# Design review: a minibinder against a Bacteroidota S33 domain protein

The target was a serine aminopeptidase S33 domain-containing protein from Bacteroidota, possibly a single domain of it: MGGGLAILKAAEDDRIKKVVSWAAISECKTPWGSWDAEKMEAWKQSGVAYTTNSRTNQNMPLRYQLYLNYEQNLQRLDIKNSIKKLNIPILLCHGTLDGSVTVDKARDLKEWQPNAKLFLVESDHVFGRKHPWLESNLPAPMQAVVDKSLEFLNG

The starting design was an 86-residue minibinder: GDDDDGSYSYSPTLAQDDDGRLRMRLSVDDDDDDDDDDDDDDYFYILPKKDNNTLSLKLVADIILAEETQFDTKEERIAWIKSRLQ

In silico complex, binder last:
């Protein structure tokens, strides 16, 4: 589930006046979105790849035709057009070193909706979270994002 | 980036309504997005309305910092999050 879609879901309620998103993506999340080129080519050639069902711990087949159907349906373009039409203030916070959702996804959203504000911080996807977190203070990147979000929501 | 084995996404989305109250959506990537059940792992939690949202944002950050373990069920995760928002 992507931040772009979450923004659209929030905006369906006419009472919503502002939205803030942390580490948003610009498209629907897919099982293959993180696969490298070698895995994609193997999937194309064999016609099937596998992903793990975390509930049952079973490998689940994923037919290459699903990928082709996704590409034909232009769902990404539909999200882009919907984001362009939004008429509420939006703040996009993102870590420049995010390896899970690259910062390009936030830049896509900003390009599609130029009125959105983009706040970048030098951070990973979880804004400096470490397990276990033993400090009383927030990680510095997370504190920066919290502070910016408060400023935006209260301004 | 190529750290995509079982990646976990905490992508909070905060929505502020015309009364100034915040709603929060916490997306969690799970390996089984194809399951056909009524439960959606994208919930909008209603946050307490206190002090220009300072406490609410602190609670969001605290939830993100505290959620380290896999829950056995989505219902347990939801209940845990709700308990921390009180």
């Amino acid at each position: 589930m992507g931040g772009g879609l979450a923004i659209l879901k929030a905006a369906e309620d006419d009472r919503i006046k502002k939205v803030v998103s942390w580490a948003a993506i610009s498209e629907c999340k897919t099982p293959w979105g993180s696969w490298d080129a070698e895995k994609m080519e193997a999937w194309k050639q064999s016609g099937v790849a596998y992903t793990t069902n975390s509930r049952t711990n079973q490998n689940m087949p994923l037919r290459y035709q699903l990928y082709l159907n996704y590409e034909q349906n232009l769902q990404r373009l539909d999200i882009k057009n919907s984001i362009k039409k939004l008429n509420i203030p939006i703040l996009l916070c993102h870590g420049t070193l995010d390896g899970s959702v690259t910062v390009d996804k936030a830049r896509d959203l900003k390009e599609w909706q130029p009125n959105a504000k983009l706040f970048l911080v030098e951070s990973d996807h979880v804004f400096g979270r470490k397990h276990p977190w033993l400090e009383s203070n927030l990680p510095a990147p997370m504190q920066a994002v919290v502070d910016k979000s408060l400023e935006f929501l209260n301004g | 980036g190529d750290d995509d084995d079982g990646s976990y996404s905490y992508s909070p989305t905060l929505a502020q309504d015309d009364d100034g109250r915040l709603r929060m959506r916490l997306s969690v990537d799970d390996d089984d997005d194809d399951d056909d059940d009524d439960d959606d792992d994208d919930y909008f939690y209603i946050l307490p309305k206190k002090d220009n949202n300072t406490l609410s944002l602190k609670l969001v950050a605290d939830i993100i910092l505290a959620e380290e373990t896999q829950f056995d069920t989505k219902e347990e995760r939801i209940a845990w999050i709700k308990s921390r928002l009180q």

The binder's first strand paired with the target's backbone from Lys17 to Trp22, and its second strand lay near target Ala6, Asp13 and Leu153. Its first helix covered a largely hydrophobic patch including target Trp22, Leu138, Met142 and Leu150, ending beside target Arg129 and His131.

All structures and binding outcomes here were predicted by computation, not measured. Each mutant was made from and compared with the current lead, initially the starting design. Swaps were always in the binder, and target residues are labelled as such.

## 1. Ser11 and Ala15

This mutant had threonine in place of Ser11 and glycine in place of Ala15, both in the first strand. Ser11 had hydrogen-bonded to the backbone of target Ala23, and Ala15 had rested against target Ile16. Predicted binding was greatly reduced, and no reliable complex emerged. Glycine removes a packing methyl and loosens a strand, which may explain the loss, although threonine was not tested separately.

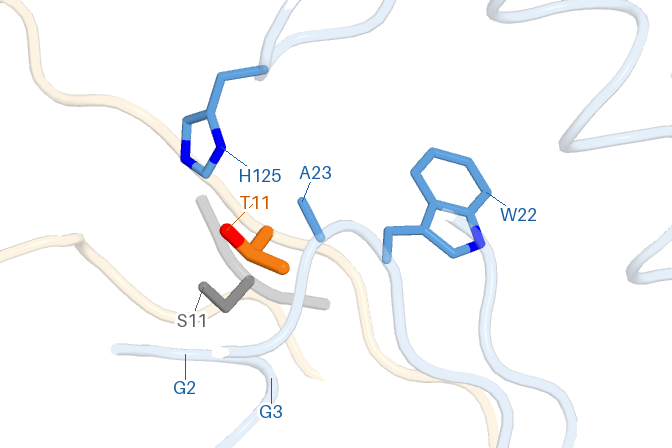
Threonine in place of Ser11 near target Trp22, Ala23 and His125, with the old side chain gray, the new one orange and target residues blue. Here and below, any dashes link polar atoms that lie close in one sampled model; only those that persist from model to model count as bonds in the text.

## 2. Asp42 and Glu68

Glutamine went in place of Asp42, a loop residue without a lasting target contact, and valine in place of Glu68, which lay against target His131 just beyond the helix. The pair was predicted to be strongly deleterious. The binder could not be placed with confidence; possibly valine, unable to hydrogen-bond through its side chain, suited the histidine poorly.

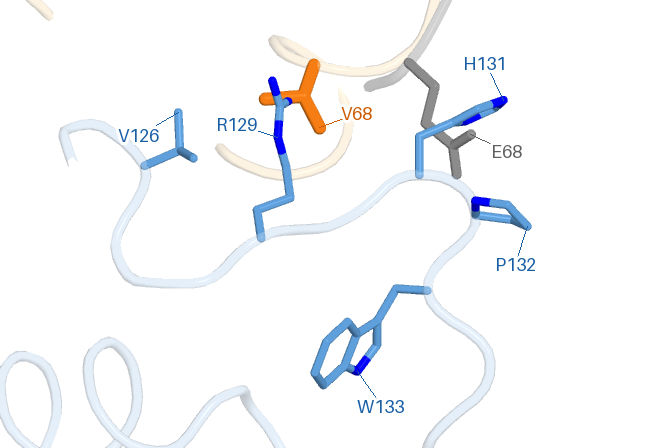
Valine in place of Glu68, overlaid on the earlier pose, near target Arg129, His131 and Trp133.

## 3. Leu14 and Asp18

The swaps were phenylalanine in place of Leu14 and glutamine in place of Asp18. Leu14 had paired backbones with target Val20, while Asp18, in the following loop, had done so with target Arg15 and touched target Lys17. Predicted binding was essentially unchanged, so the current lead stayed. The pose shifted but those contacts survived, and Phe14 added packing against target Val20 and Trp22. Backbone bonds do not need a particular side chain, which may explain the tolerance.

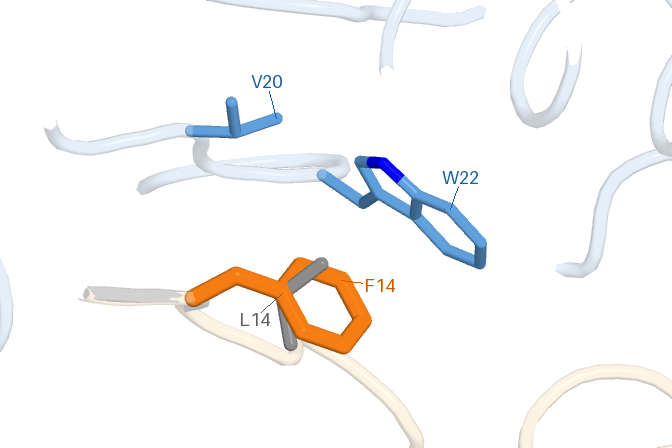
Phenylalanine in place of Leu14, with target Val20 and Trp22.

## 4. Asp32 and Leu57

Here histidine stood in place of Asp32, whose loop position had let it hydrogen-bond to target Asn53, and phenylalanine in place of Leu57, a helix residue touching target Leu150. The modelled interface deteriorated sharply. Phe57 reached target Val146, Ser149, Leu150 and Leu153, but the binder moved, His32 found no steady partner, and Gln16 lost its packing on target Leu153. The larger ring may have displaced the binder, or the lost hydrogen bond may have mattered.

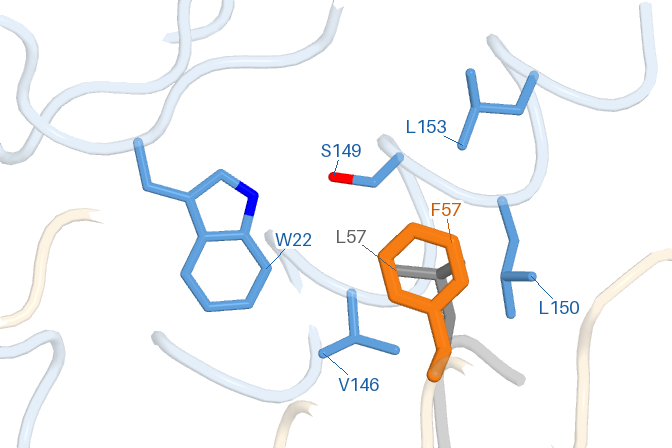
Phenylalanine in place of Leu57 among target Val146, Ser149, Leu150 and Leu153.

## 5. Arg23 and Asp32

This mutant carried leucine in place of Arg23 and asparagine in place of Asp32, the partner of target Asn53. From the second strand, Arg23 had formed a salt bridge with target Asp13 and touched target Ile16, though it also sat near the like-charged target Arg15. The result was a large predicted loss, with no dependable pose. Leucine cannot form the salt bridge, a plausible cause that could not be separated from the loop swap.

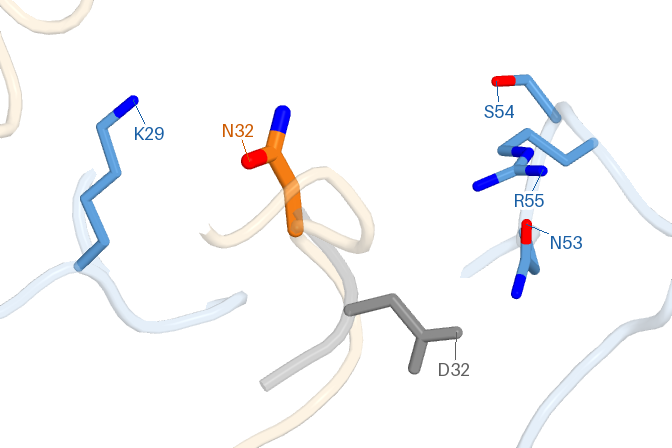
Asparagine in place of Asp32 near target Lys29, Asn53 and Arg55.

## 6. Pro12 and Gln16

The first strand received asparagine in place of Pro12 and glutamate in place of Gln16. Pro12 had paired with and packed against target Trp22. Gln16 had paired with target Lys17 and Lys18, touched target Leu153 and hydrogen-bonded to its backbone. The mutant was predicted to bind far more weakly, and its placement was uncertain. Glutamate cannot donate glutamine's hydrogen bond, and polar asparagine probably made a poor partner for the tryptophan ring.

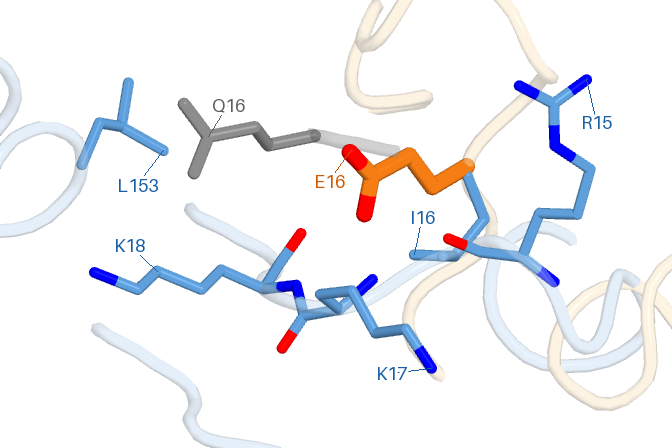
Glutamate in place of Gln16, overlaid on the earlier pose, beside target Lys17, Lys18 and Leu153.

## 7. Arg23 and Asp37

Methionine was put in place of Arg23, the partner of target Asp13, and glutamate in place of Asp37, a loop residue with no stable contact. Predicted binding fell steeply, leaving no convincing complex. Since the loop swap was conservative, the likelier cause was that methionine offered arginine's reach without its charge.

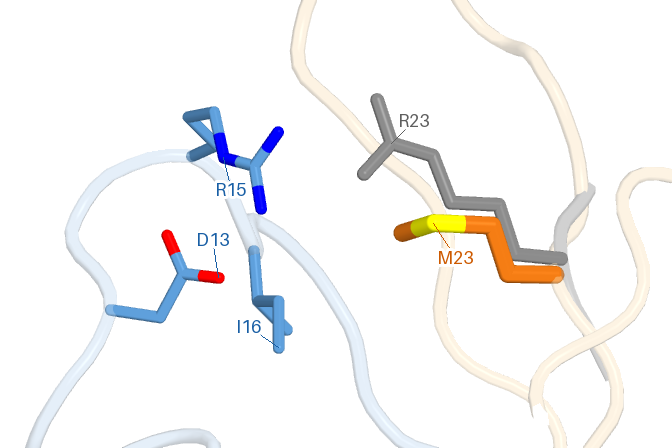
Methionine in place of Arg23, facing target Asp13, Arg15 and Ile16.

## 8. Pro12 and Lys58

This mutant combined methionine in place of Pro12, against target Trp22, with arginine in place of Lys58, a helix residue that had held no steady contact. Predicted binding was improved, and it became the current lead, carrying both swaps forward.

Met12 kept the backbone pairing and packing with target Trp22. Arg58 hydrogen-bonded to the backbone of target Ser136 and lay against target Leu138, while Ser11 lost its bond to target Ala23. Arginine may have added an anchor for the helix, and methionine's hydrophobic chain may have suited the ring, but neither was tested alone.

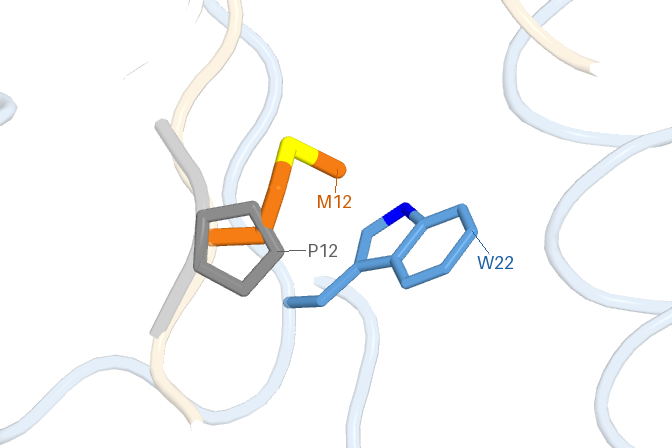
Methionine in place of Pro12 beside target Trp22.

## 9. Leu14 and Gln16

Valine in place of Leu14, opposite target Val20, came with alanine in place of Gln16, which paired with target Lys17 and Lys18 and touched target Leu153. Together they were predicted to be highly deleterious. No trustworthy pose remained. Both swaps shortened side chains along the paired strand, perhaps leaving it too loosely packed.

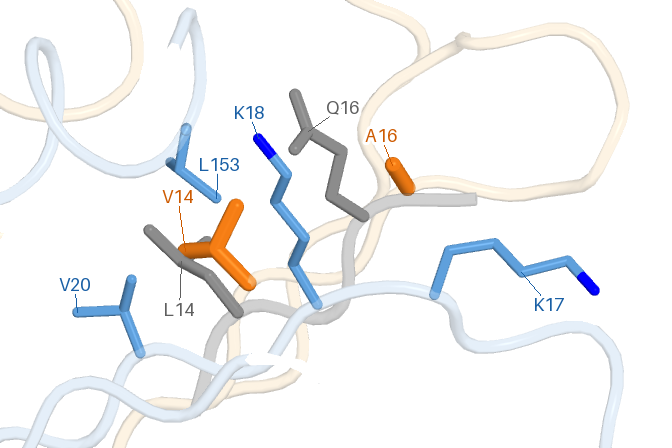
Alanine in place of Gln16 and valine in place of Leu14, with target Lys17, Lys18, Val20 and Leu153.

## 10. Asp33 and Glu68

Valine was introduced in place of Asp33, a loop residue without a regular partner, and serine in place of Glu68, which in the current lead touched and hydrogen-bonded to target His131. The modelled interface improved, and this mutant became the current lead with both swaps retained.

Ser68 preserved both interactions with target His131, whereas Val33 only grazed target Lys29 and Thr30. Elsewhere, Tyr8 settled against target Arg129, Ser9 hydrogen-bonded to target His125, and Tyr10 packed against target Trp22. These additions may account for the gain, though how either swap produced them was unclear. Unlike the earlier valine at position 68, serine could still hydrogen-bond.

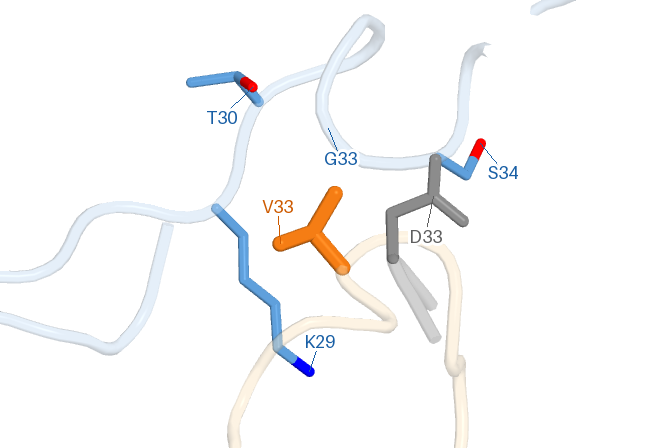
Valine in place of Asp33 near target Lys29 and Thr30, with the old binder overlaid on the new pose.

## 11. Gln16 and Asp18

The swaps were leucine in place of Gln16, beside target Lys17, Lys18 and Leu153, and glutamate in place of Asp18, beside target Arg15 and Lys17. Predicted binding was much reduced. The backbone pairing held, but Leu16 packed against target Lys18 instead of Leu153. Arg23's salt bridge disappeared, as did hydrogen bonds from Asn53 to target Asn154 and from Ala66 to target His131. Position 18 had tolerated glutamine, so suspicion fell mainly on losing Gln16.

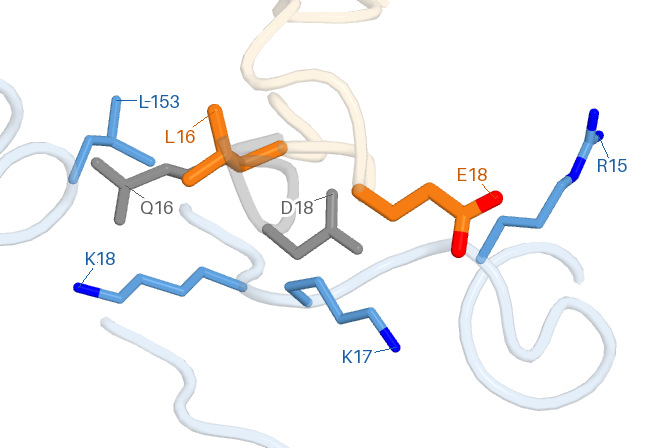
Leucine in place of Gln16 and glutamate in place of Asp18, with target Arg15, Lys17, Lys18 and Leu153.

## 12. Leu14 and Asp31

This mutant had isoleucine in place of Leu14, paired with target Val20, and phenylalanine in place of Asp31, a loop residue lacking a persistent contact. It was predicted to bind more weakly. Ile14 touched target Trp22, and Phe31 found target Pro31, Trp32 and Leu66. However, the pose shifted and the contacts of Tyr8, Ser9 and Tyr10 described above were lost. The new hydrophobic contacts may have drawn the binder out of a better position.

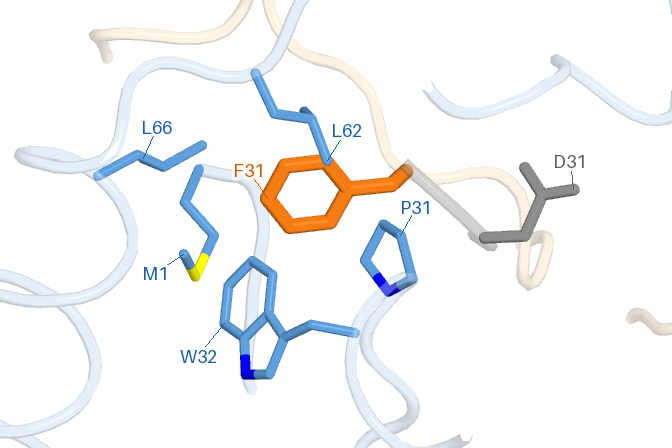
Phenylalanine in place of Asp31 near target Pro31, Trp32 and Leu66, with the old binder overlaid on the new pose.

## 13. Asp4 and Asp5

Tyrosine went in place of both Asp4 and Asp5 in the N-terminal loop, where Asp4 had no steady contact and Asp5 just brushed target His131. A large predicted loss followed. Neither tyrosine engaged the target, the binder shifted, and Tyr8 and Tyr10 lost their packing on target Arg129 and Trp22. The swapped residues' own contacts did not explain the effect.

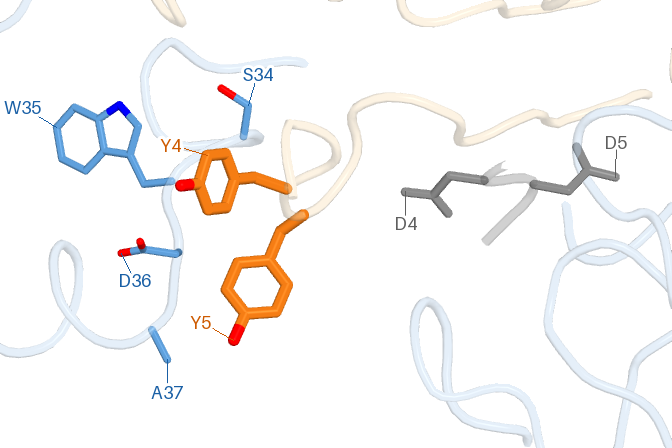
Tyrosines in place of Asp4 and Asp5, with target Ser34, Trp35 and Asp36 drawn and the old binder overlaid on the new pose.

## 14. Ser9 and Asp29

Two loop swaps put isoleucine in place of Ser9, which hydrogen-bonded to target His125, and threonine in place of Asp29, which had no consistent partner. The modelled interface deteriorated greatly. Ile9 touched the histidine without bonding to it, and Thr29 stayed unengaged. In the shifted pose, Tyr8 and Tyr10 again lost their packing, suggesting that the serine hydroxyl had helped hold this segment down.

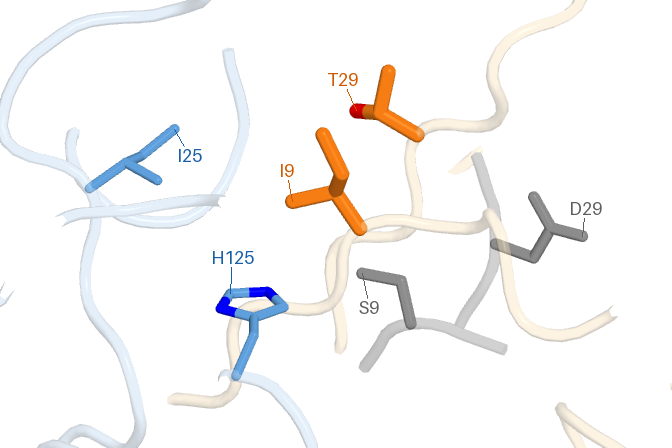
Isoleucine in place of Ser9 and threonine in place of Asp29, with target Ile25 and His125.

## 15. Arg23 and Asn52

Leucine in place of Arg23, still bridged to target Asp13, was paired with glutamine in place of Asn52, a loop residue with a backbone hydrogen bond to target Asn154. The mutant was predicted to bind much more weakly and had no credible pose. Removing Arg23 had now given this result alongside three different companion swaps, pointing toward the salt bridge as the cause.

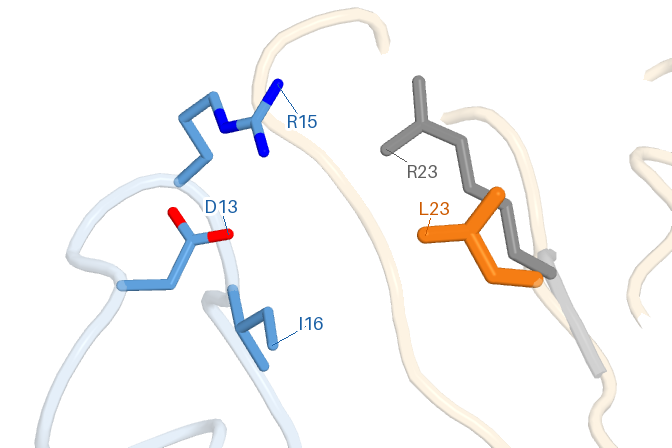
Leucine in place of Arg23, facing target Asp13, Arg15 and Ile16.

## 16. Val33 and Leu65

This mutant placed lysine in place of Val33, in marginal contact with target Lys29 and Thr30, and asparagine in place of Leu65, a helix residue nestled among target Arg129, Trp133, Pro139 and Met142. Predicted binding was severely reduced. The pose moved, Lys33 merely skimmed target Arg55, and Asn65 retained only target Arg129, through packing and a backbone hydrogen bond. Tyr8 and Tyr10 also lost packing. A polar amide probably could not replace leucine in this hydrophobic pocket.

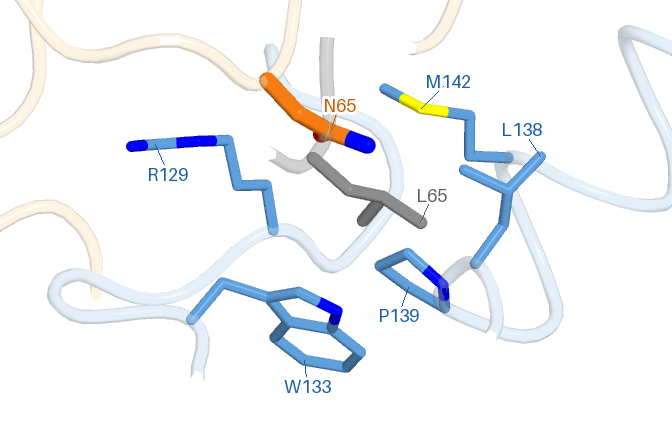
Asparagine in place of Leu65 near target Arg129, Trp133, Pro139 and Met142.

## 17. Asn53 and Ile64

Methionine stood in place of Asn53, a loop residue hydrogen-bonded to target Asn154, and threonine in place of Ile64, a helix residue that touched target Trp22 and made a backbone hydrogen bond to target Arg129. The swaps were predicted to be strongly deleterious, and no confident complex was found. Either the lost amide or the smaller, more polar side chain against the tryptophan could have been responsible.

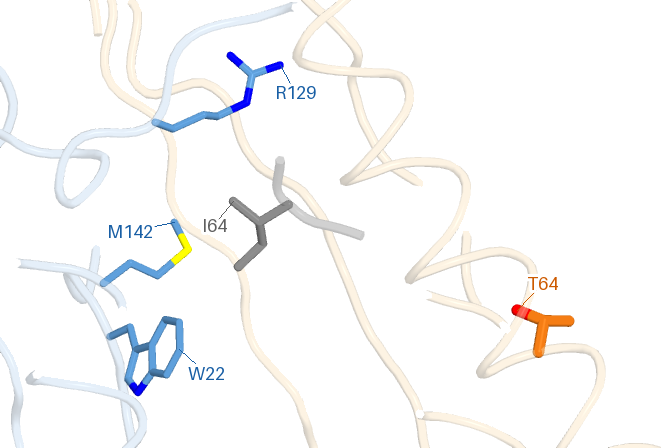
Threonine in place of Ile64, overlaid on the earlier pose, near target Trp22, Arg129 and Met142.

## The final design

The best design overall was mutant 10, with methionine in place of Pro12, valine in place of Asp33, arginine in place of Lys58 and serine in place of Glu68. Its modelled interface was confident, and it was predicted to bind far more tightly than the starting design.

Its sequence was: GDDDDGSYSYSMTLAQDDDGRLRMRLSVDDDDVDDDDDDDDDYFYILPKKDNNTLSLRLVADIILAESTQFDTKEERIAWIKSRLQ

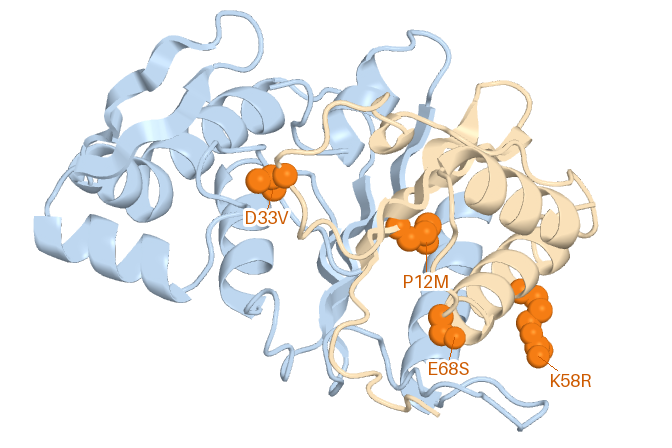
The final complex, with the target pale blue, the binder pale orange and side chains that differ from the start as orange spheres.

## What this target wants

Because swaps came in pairs, preferences at single positions remain inferences. The predictions favored a binder strand paired along target Lys17 to Trp22, with methionine at position 12, leucine or phenylalanine at 14, and glutamine at 16 against target Leu153. They also favored arginine at 23 for target Asp13.

On the helix, the predictions favored aliphatic Leu57, Ile64 and Leu65 over the hydrophobic patch, with Arg58 reaching the backbone of target Ser136. At the edges they favored hydrogen-bonding side chains: Ser9 for target His125, Asn53 for target Asn154 and Ser68 for target His131. Packing of Tyr8 against target Arg129 and Tyr10 against target Trp22 accompanied the best model and vanished in several poorer ones.

The predictions disfavored removing Arg23's charge, replacing Gln16, putting glycine in the paired strand and making positions 64 or 65 polar. Aromatics added to the acidic loops or at position 57 also came with predicted losses, even where they made new contacts.